Student: The target is a bacterial orotidine 5'-phosphate decarboxylase, with this sequence: MHKVTQKLLQIMQQKKTNLAVSADLRTAQQILHLAKTVADDICVLKLHVDIIEDFSTDFINELKALSKEKQFLLFEDRKFADIGNTVKLQFSKGIYKIADWADIINAHAIAGEGCIKGLQQGISKEVGLLLIAEMSTKDHLFTKEYIAKVVELAVKNQDFVMGFIAQSEVTDGNFLNLTPGVKLHSDNDNLSQKYVSIAQAIDNGTDVIIVGRGIYQAEDIKATAATYREAAWEKYLTSERYNKYFT

The starting binder is a nanobody: QVQLQESGGGLVQPGGSLRLSCSASGSLSDFEVVGWYRQALGKQRELVANISRLGYTYYIDSVKGRFTISRDNAKNMVYLQMNSLKPEDTAVYFCNAREGGLLRLGGVQHYWGQGTQVTVSS

This is the structural model for those sequences.
């Protein structure tokens, strides 16, 4: 079991949360405000640093301090998808220096194992890799054959790959499943945007739900995050995946 | 030590209904999850349904829409309403209660009942 997985499971159990929030906001102040508001309810905060108009060392150091104080992990959703030397530089260098602060990163495996090995060479602290096995979009190009190859790469690289971005359980190994595209209720006959309810996501094998606009655009962000956390955690307690890790 | 006692098992024809009950000797609200497992002859025990303290439920696919789990914390009771019973549902049914646990505290404490036989045959 990857060391970052162990830390995440400890956070989840301690805080009784399997909620991740996507901070898809354009300024450091907005992201810090959101993070402070939801800090007690999350196990992971997910970022897209290349959206942030005013990224700075002071910003990321303040966010790291908050994450340590409030016990949540930082996930950079860069979706690395290039040849090994390029992803090594994208991860460890440039203005963002993602390798210095991210606890979790993700990649598309389309470029092959060289992408995974390149990212691994850029590590300067403990970092876990999620491979993207499924996406929440309607028109994605994933096939069963591609997903099977992603799982093979994960197993071969389990010293670094901690789990998947997925909509369902893609293997019965010791890999976490983090699921975007989740909303509080499935409220109609038509899921035109590929949203699933919390209950559906957990029943399909999700360990951590990822919620964006459903929380950060809510009228009461704090109360809404607490509602998502309670629903997701209570449902997770009934799951076989909870039994796998916690009993 | 909490004790769980099942009742309500028996012989029923296909398509029939049974309601299993489980009484707890202590406070049921102390348990994060209570549920029902079953074991058919020659097979491993399998989960049938779980219900959390706040009422969130899980059912295996083969019983969805036919079985309903509920808990009454005030009466320290767990119920399994089984409708549209099939011969494949024939098994010993066990009540289970689970305390919340921390990995460093020696794991999670499970409590099991003695089991009650459900037989579905013509």
């Amino acid at each position: 079991m990857h060391k970052v997985t162990q830390k995440l499971l400890q956070i989840m159990q301690q805080k009784k949360t399997n909620l991740a929030v996507s901070a898809d906001l354009r300024t450091a102040q907005q992201i810090l405000h959101l993070a402070k508001t939801v800090a007690d309810d999350i196990c992971v905060l997910k970022l897209h640093v290349d959206i942030i108009e005013d990224f700075s060392t002071d910003f990321i150091n303040e966010l790291k301090a908050l994450s340590k104080e409030k016990q949540f992990l930082l996930f950079e959703d860069r979706k690395f998808a290039d040849i090994g030397n390029t992803v090594k530089l994208q991860f460890s260098k440039g203005i963002y220096k993602i390798a210095d602060w991210a606890d979790i990163i993700n990649a598309h495996a389309i470029a092959g194992e060289g992408c995974i090995k390149g990212l691994q060479q850029g590590i300067s602290k403990e970092v876990g890799l999620l491979l993207i096995a499924e996406m929440s979009t309607k028109d994605h190009l994933f096939t069963k054959e591609y997903i099977a190859k992603v799982v093979e790469l994960a197993v071969k690289n389990q010293d670094f790959v901690m789990g998947f971005i997925a909509q369902s359980e893609v293997t019965d190994g010791n890999f976490l499943n983090l699921t975007p595209g989740v909303k509080l209720h499935s409220d109609n006959d038509n899921l035109s945007q590929k949203y699933v309810s919390i209950a559906q996501a957990i029943d399909n094998g999700t360990d951590v739900i990822i919620v964006g606009r459903g929380i950060y655009q809510a009228e009461d962000i704090k109360a809404t995050a607490a509602t998502y956390r309670e629903a997701a955690w209570e449902k997770y307690l009934t799951s076989e995946r909870y039994n796998k890790y916690f009993t | 030590q909490v004790q769980l006692q099942e009742s309500g098992g028996g012989l029923v024809q296909p398509g029939g209904s049974l309601r299993l009950s489980c009484s707890a000797s202590g406070s049921l609200s102390d348990f994060e999850v209570v549920g029902w497992y079953r074991q058919a002859l020659g097979k491993q025990r399998e989960l049938v349904a779980n219900i959390s303290r706040l009422g969130y439920t899980y059912y295996i696919d083969s019983v969805k829409g036919r079985f309903t789990i509920s808990r009454d914390n005030a009466k320290n009771m767990v119920y399994l309403q089984m409708n549209s019973l099939k011969p494949e549902d024939t098994a010993v049914y066990f009540c289970n209660a689970r305390e919340g646990g921390l990995l460093r505290l020696g794991g999670v404490q499970h409590y099991w009942g003695q089991g009650t036989q459900v037989t579905v045959s013509s």

Where do they meet?

Tutor: Mainly along a largely helical stretch near the target's C-terminus. Numbering runs sequentially along each chain, with no antibody scheme. In the binder's CDR1, E32 and V33 rest against target L237. In CDR2, N50, S52, L54 and Y56 to Y58 cover target residues between E230 and E240. In CDR3, R98 engages target L237, Y242 and N243, V108 lies against target T247, and the G101 backbone hydrogen-bonds to target Q13.

Every structure and outcome here comes from a computational prediction, and none from an assay. Each variant is compared with its parent, the best design so far.

Student: Is the G107L variant worse at binding than the parent?

Tutor: No, it's predicted to be better, and it becomes the parent. Neither glycine nor leucine at this CDR3 position keeps a lasting contact with the target, but nearby binder L103 gains one with target L9. Replacing a flexible glycine may help settle the loop, though that is an inference.

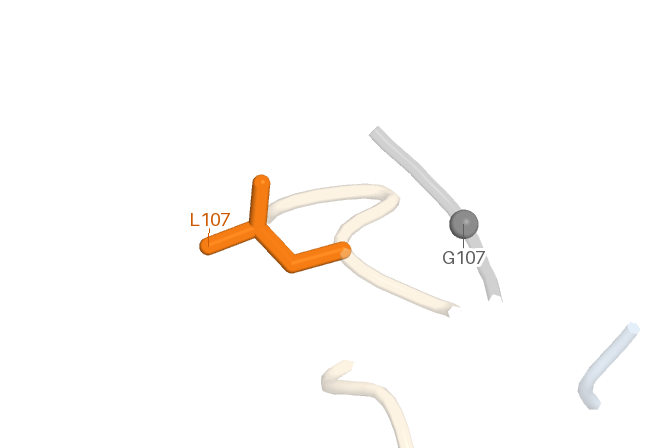
G107L, with the old side chain gray and the new one orange; target residues, blue in these close-ups, are too distant to be drawn here. Dashes in these pictures mark polar contacts in a single prediction; the text goes by what most predictions agree on, which may be fewer bonds.

Student: I'm thinking about Y58K in CDR2. Worth it?

Tutor: Not for binding; little change is expected, so the parent stays. The tyrosine lies against target T238 and E240 and hydrogen-bonds to E240. Lysine keeps T238 and trades E240 for a salt bridge with target D203. Meanwhile, binder G101 loses its hydrogen bond to target Q13, and binder L103 leaves target L9. The gains and losses may roughly cancel.

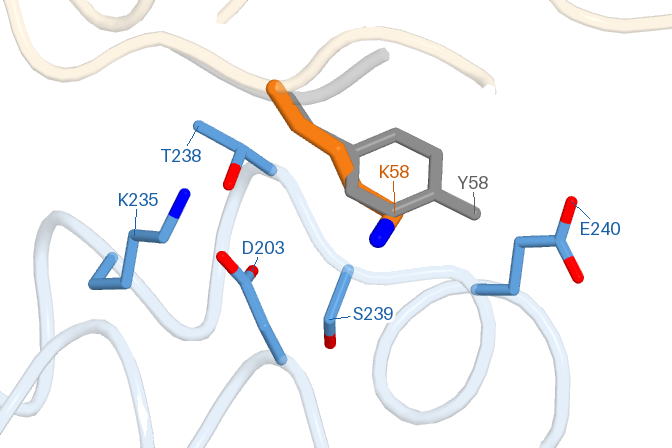
Y58K with target D203, T238 and E240.

Student: Choose one label for E32D/Y58K/L103G: beneficial, detrimental or neutral.

Tutor: Beneficial, by the prediction, and all three mutations carry forward. The shorter D32 still touches target L237 but loses the glutamate's salt bridge with target K16. K58 keeps only target T238. Binder L103 lies against target L9, Q10 and Q13, with a backbone hydrogen bond to Q13, whereas glycine just grazes Q13 and Q14. Binder G101 also loses its bond to Q13.

These are mostly losses, so the contacts don't explain the gain. Y58K alone is neutral, and the other two mutations aren't separated.

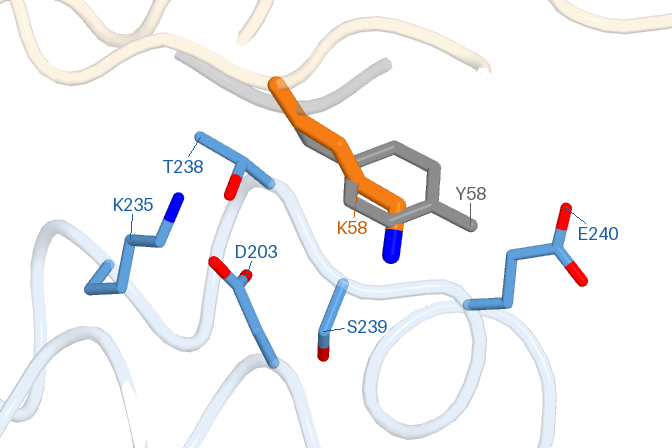
Y58K with target D203, K235, T238 and E240.

Student: Does L54F bind worse than the parent?

Tutor: Yes, far worse in the prediction, so leucine stays. In CDR2, both residues lie against target E230 and E234 and make a backbone hydrogen bond to E234. The only contact lost is between binder Y56 and target K235, which hardly explains such a drop. Perhaps a rigid ring fits this helical surface less well than leucine does.

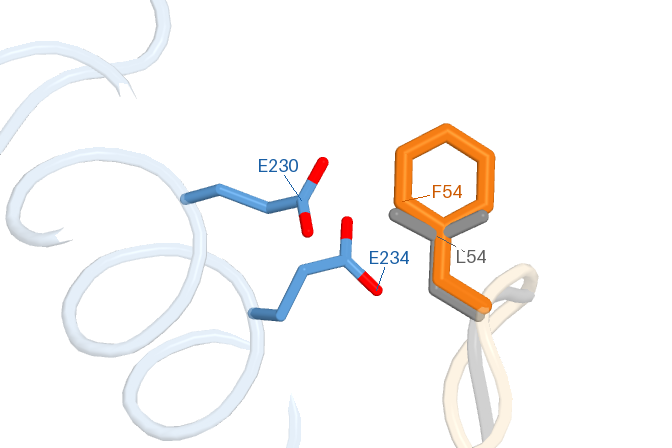
L54F with target E230 and E234.

Student: Would L54F/Y56Q/L105W be worth making?

Tutor: Probably not; binding is predicted to fall sharply, and the variant has no reliable placement on the target. In the parent, L54 covers target E230 and E234, Y56 covers target A231, E234 and K235, and CDR3's L105 touches target Q10 and F246. L54F is already costly alone, so this tells us little about the other two mutations.

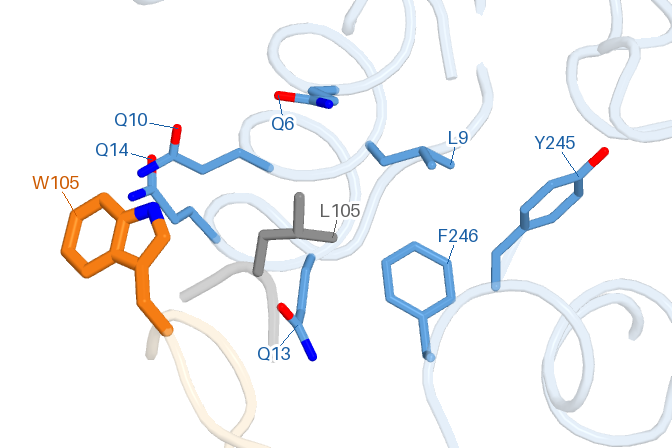
L105W, with the variant laid onto the parent's pose, near target Q10, Q13 and F246.

Student: Which label fits K58M?

Tutor: Neutral, as modelled, so lysine stays. It rests on target T238, while the uncharged methionine only brushes target D203, K235 and T238. A positive charge here seems dispensable. Binder Y56 again loses target K235, this time without evident cost, which makes that loss a poor explanation for the L54F result.

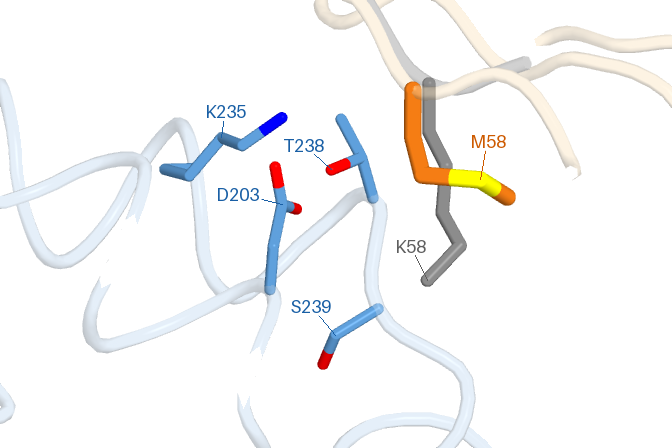
K58M with target D203, K235 and T238.

Student: Is G106I a weaker binder than the parent?

Tutor: No, it's predicted to be stronger, and it carries forward. This CDR3 glycine only skims target Q13 and F246. Isoleucine settles against target Q10, Q13 and F246 and adds a backbone hydrogen bond to Q13. Its branched, nonpolar side chain suits the phenyl ring and the glutamines' methylene groups. That new packing probably outweighs the loss of binder V108's contact with target T247.

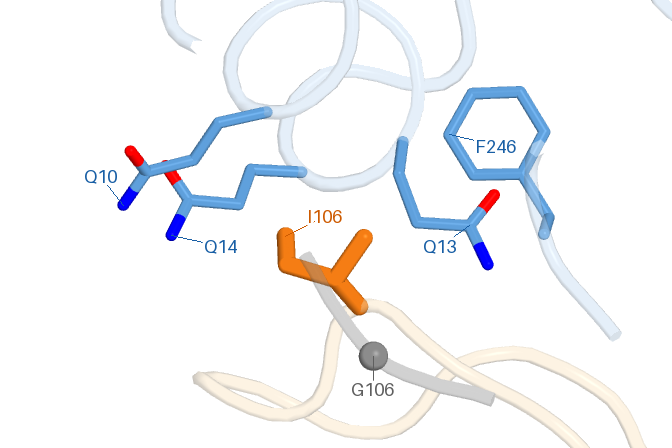
G106I with target Q10, Q13 and F246.

Student: Is L54S/T57K/L105P worth a try?

Tutor: Probably not; a large loss of binding is predicted, with no trustworthy pose, so the parent stays. Serine offers much less surface than L54 does to target E230 and E234. T57 bonds to target K235 through its backbone, and a lysine there could bring like charges together. L105 now only grazes target Q13, but proline could bend CDR3. Any of these might be responsible.

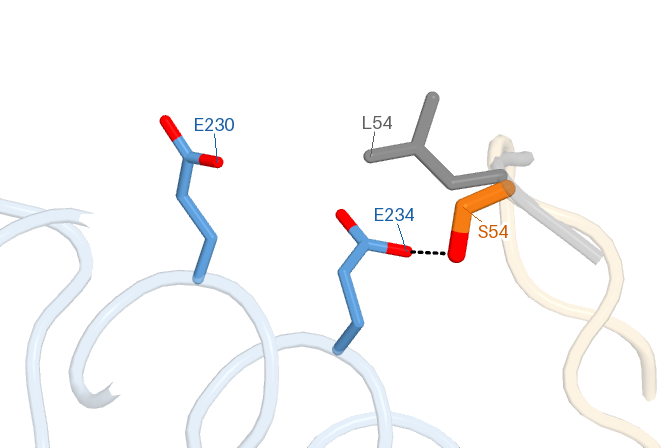
L54S with target E230 and E234.

Student: Beneficial, detrimental or neutral for E99K/G101P/V108S?

Tutor: Beneficial in the prediction, and this becomes the parent. All three mutations are in CDR3. Position 99 has no persistent target contact with either charge. G101 skims target Q13 and K16, whereas proline sits against Q13 and may stiffen the loop. S108 keeps the valine's backbone-to-backbone hydrogen bond with target F246 and adds a hydrogen bond to target Y242, which suits a small polar residue. Both new contacts are plausible contributors, but neither is tested alone.

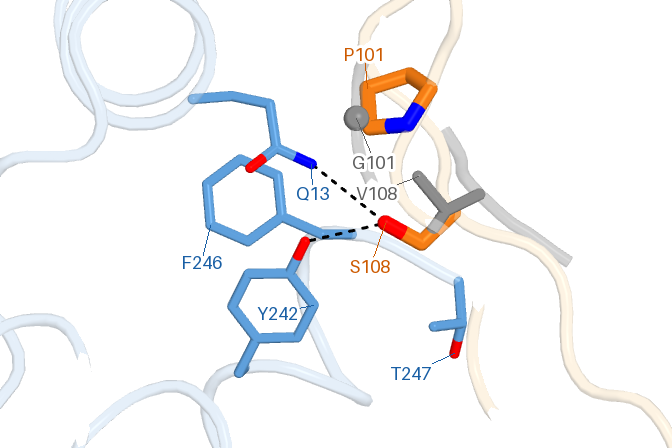
V108S and G101P with target Q13, Y242 and F246.

Student: Is L54P/K58Q/R98K worse at binding than the parent?

Tutor: Yes, it's predicted to be much worse and is dropped, with no dependable pose to inspect. Proline replaces the leucine beside target E230 and E234 and restricts a backbone that bonds to E234. Glutamine cannot make the salt bridge that K58 forms with target D203 in this parent. R98 hydrogen-bonds to target N243 and the L237 backbone while lying against Y242; lysine keeps its charge but lacks the flat guanidinium group with its several donors. The blame can't be divided among them.

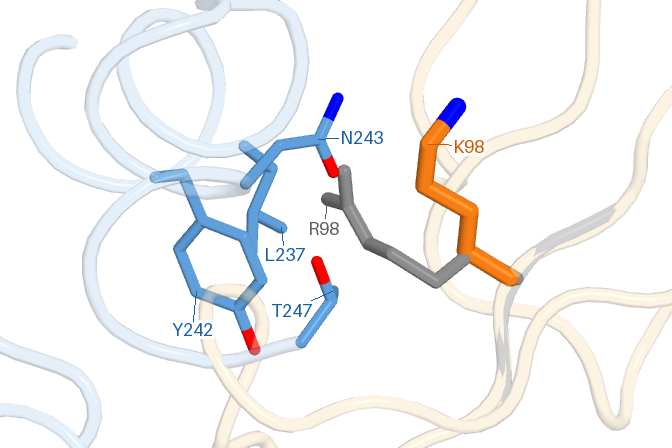
R98K, with the variant laid onto the parent's pose, near target L237, Y242 and N243.

Student: I'm considering N50H/L54K/L107N. Worth it?

Tutor: Probably not; predicted binding falls steeply, the placement is uncertain, and the parent stays. N50 touches target T238 and hydrogen-bonds to its backbone, a fit that a bulkier histidine may upset. L107 now rests against target F246, which should suit leucine better than polar asparagine. Lysine at 54 looks attractive beside target E230 and E234, yet any benefit from its charge fails to show in this combination.

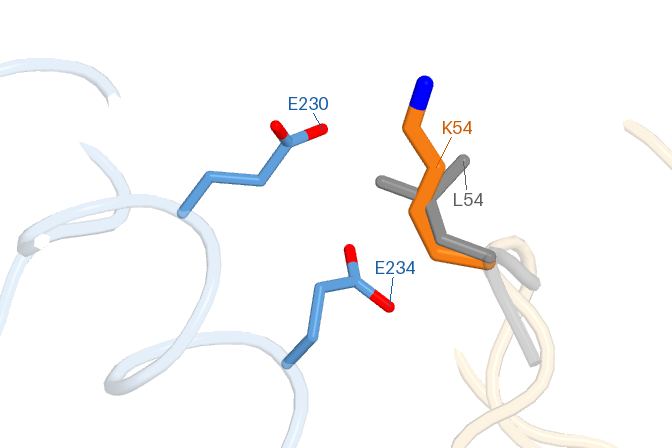
L54K with target E230 and E234.

Student: What label would you give N50K/S52L/L107R?

Tutor: Detrimental, and strongly so in the prediction, so it isn't kept. Without a credible pose, I can only reason from the parent. Leucine lacks the hydroxyl with which S52 can bond to target E234. Long, charged side chains replace N50 at target T238 and L107 at target F246. Each could hurt, and none is isolated.

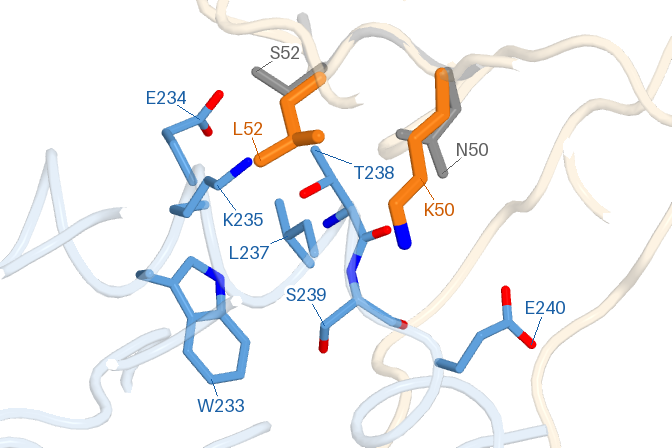
S52L and N50K, with the variant laid onto the parent's pose, near target E234 and T238.

Student: Does D32G/Y56F/P101L bind less well than the parent?

Tutor: Yes, far less well by the prediction, and it has no convincing pose, so the parent stays. Glycine removes the D32 side chain beside target L237. Phenylalanine keeps the ring that Y56 lays against target A231 and E234 but loses the hydroxyl. Leucine gives up the rigidity of P101 beside target Q13. The contacts don't reveal which matters most.

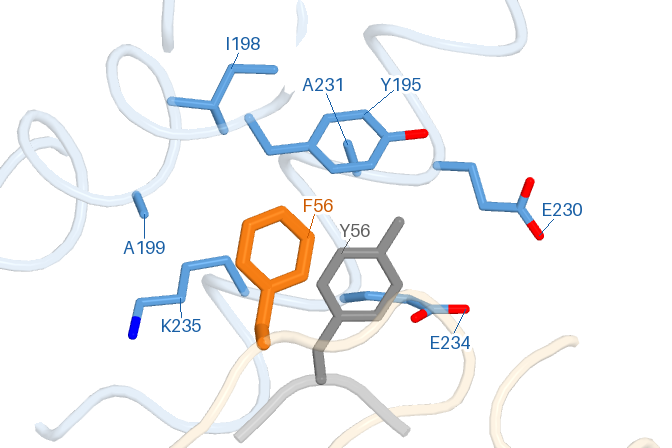
Y56F with target A231, E234 and K235.

Student: Is R98Y worth making?

Tutor: Probably not; a large drop in binding is predicted, so arginine stays. Tyrosine touches target Y242 and T247 and hydrogen-bonds to Y242, but arginine's bonds to target N243 and the L237 backbone disappear. Binder Y56 regains target K235, while binder I106 loses target F246 and Q13, including its backbone hydrogen bond. This suggests that R98 both grips the target and helps position the rest of CDR3.

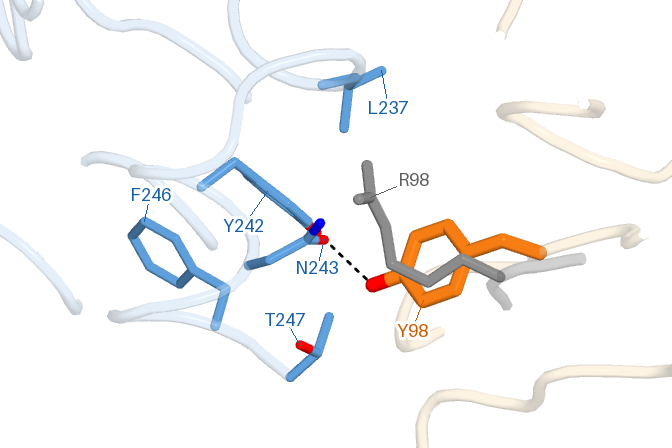
R98Y with target L237, Y242, N243 and T247.

Student: Which design comes out best overall?

Tutor: The one carrying E32D/Y58K/E99K/G101P/L103G/G106I/G107L/V108S. It is predicted to bind far better than the start, with a confidently modelled interface. Its sequence is: QVQLQESGGGLVQPGGSLRLSCSASGSLSDFDVVGWYRQALGKQRELVANISRLGYTKYIDSVKGRFTISRDNAKNMVYLQMNSLKPEDTAVYFCNARKGPLGRLILSQHYWGQGTQVTVSS

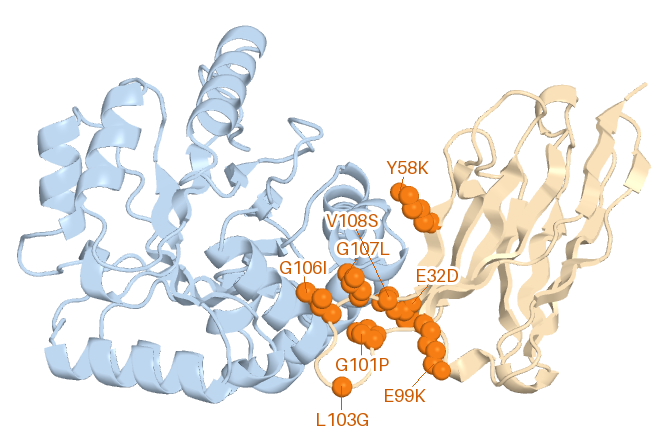
The whole final complex, with the target pale blue, the binder pale orange and the side chains that differ from the start as orange spheres.

Student: So what does this target want from a binder?

Tutor: The predictions favor keeping leucine at binder position 54, against target E230 and E234, and arginine at 98, bonding to target N243 and the L237 backbone. An aromatic replacement at either is enough for a large predicted loss.

They also favor nonpolar side chains in CDR3: I106 against target L9, Q10, Q13 and F246, with L107 also on F246. P101 at target Q13 and a small polar S108 at target Y242 are favored as part of a group, and binder H110 adds a hydrogen bond to target N243.

Small polar N50 and S52, aromatic Y56, the T57 backbone, and D32 and V33 at target L237 complete the interface, though none is tested alone. Position 58 tolerates tyrosine, lysine or methionine. The predictions argue against replacing L54 or R98 and, less certainly, against bulkier residues at 50 and 52 or polar ones at 107.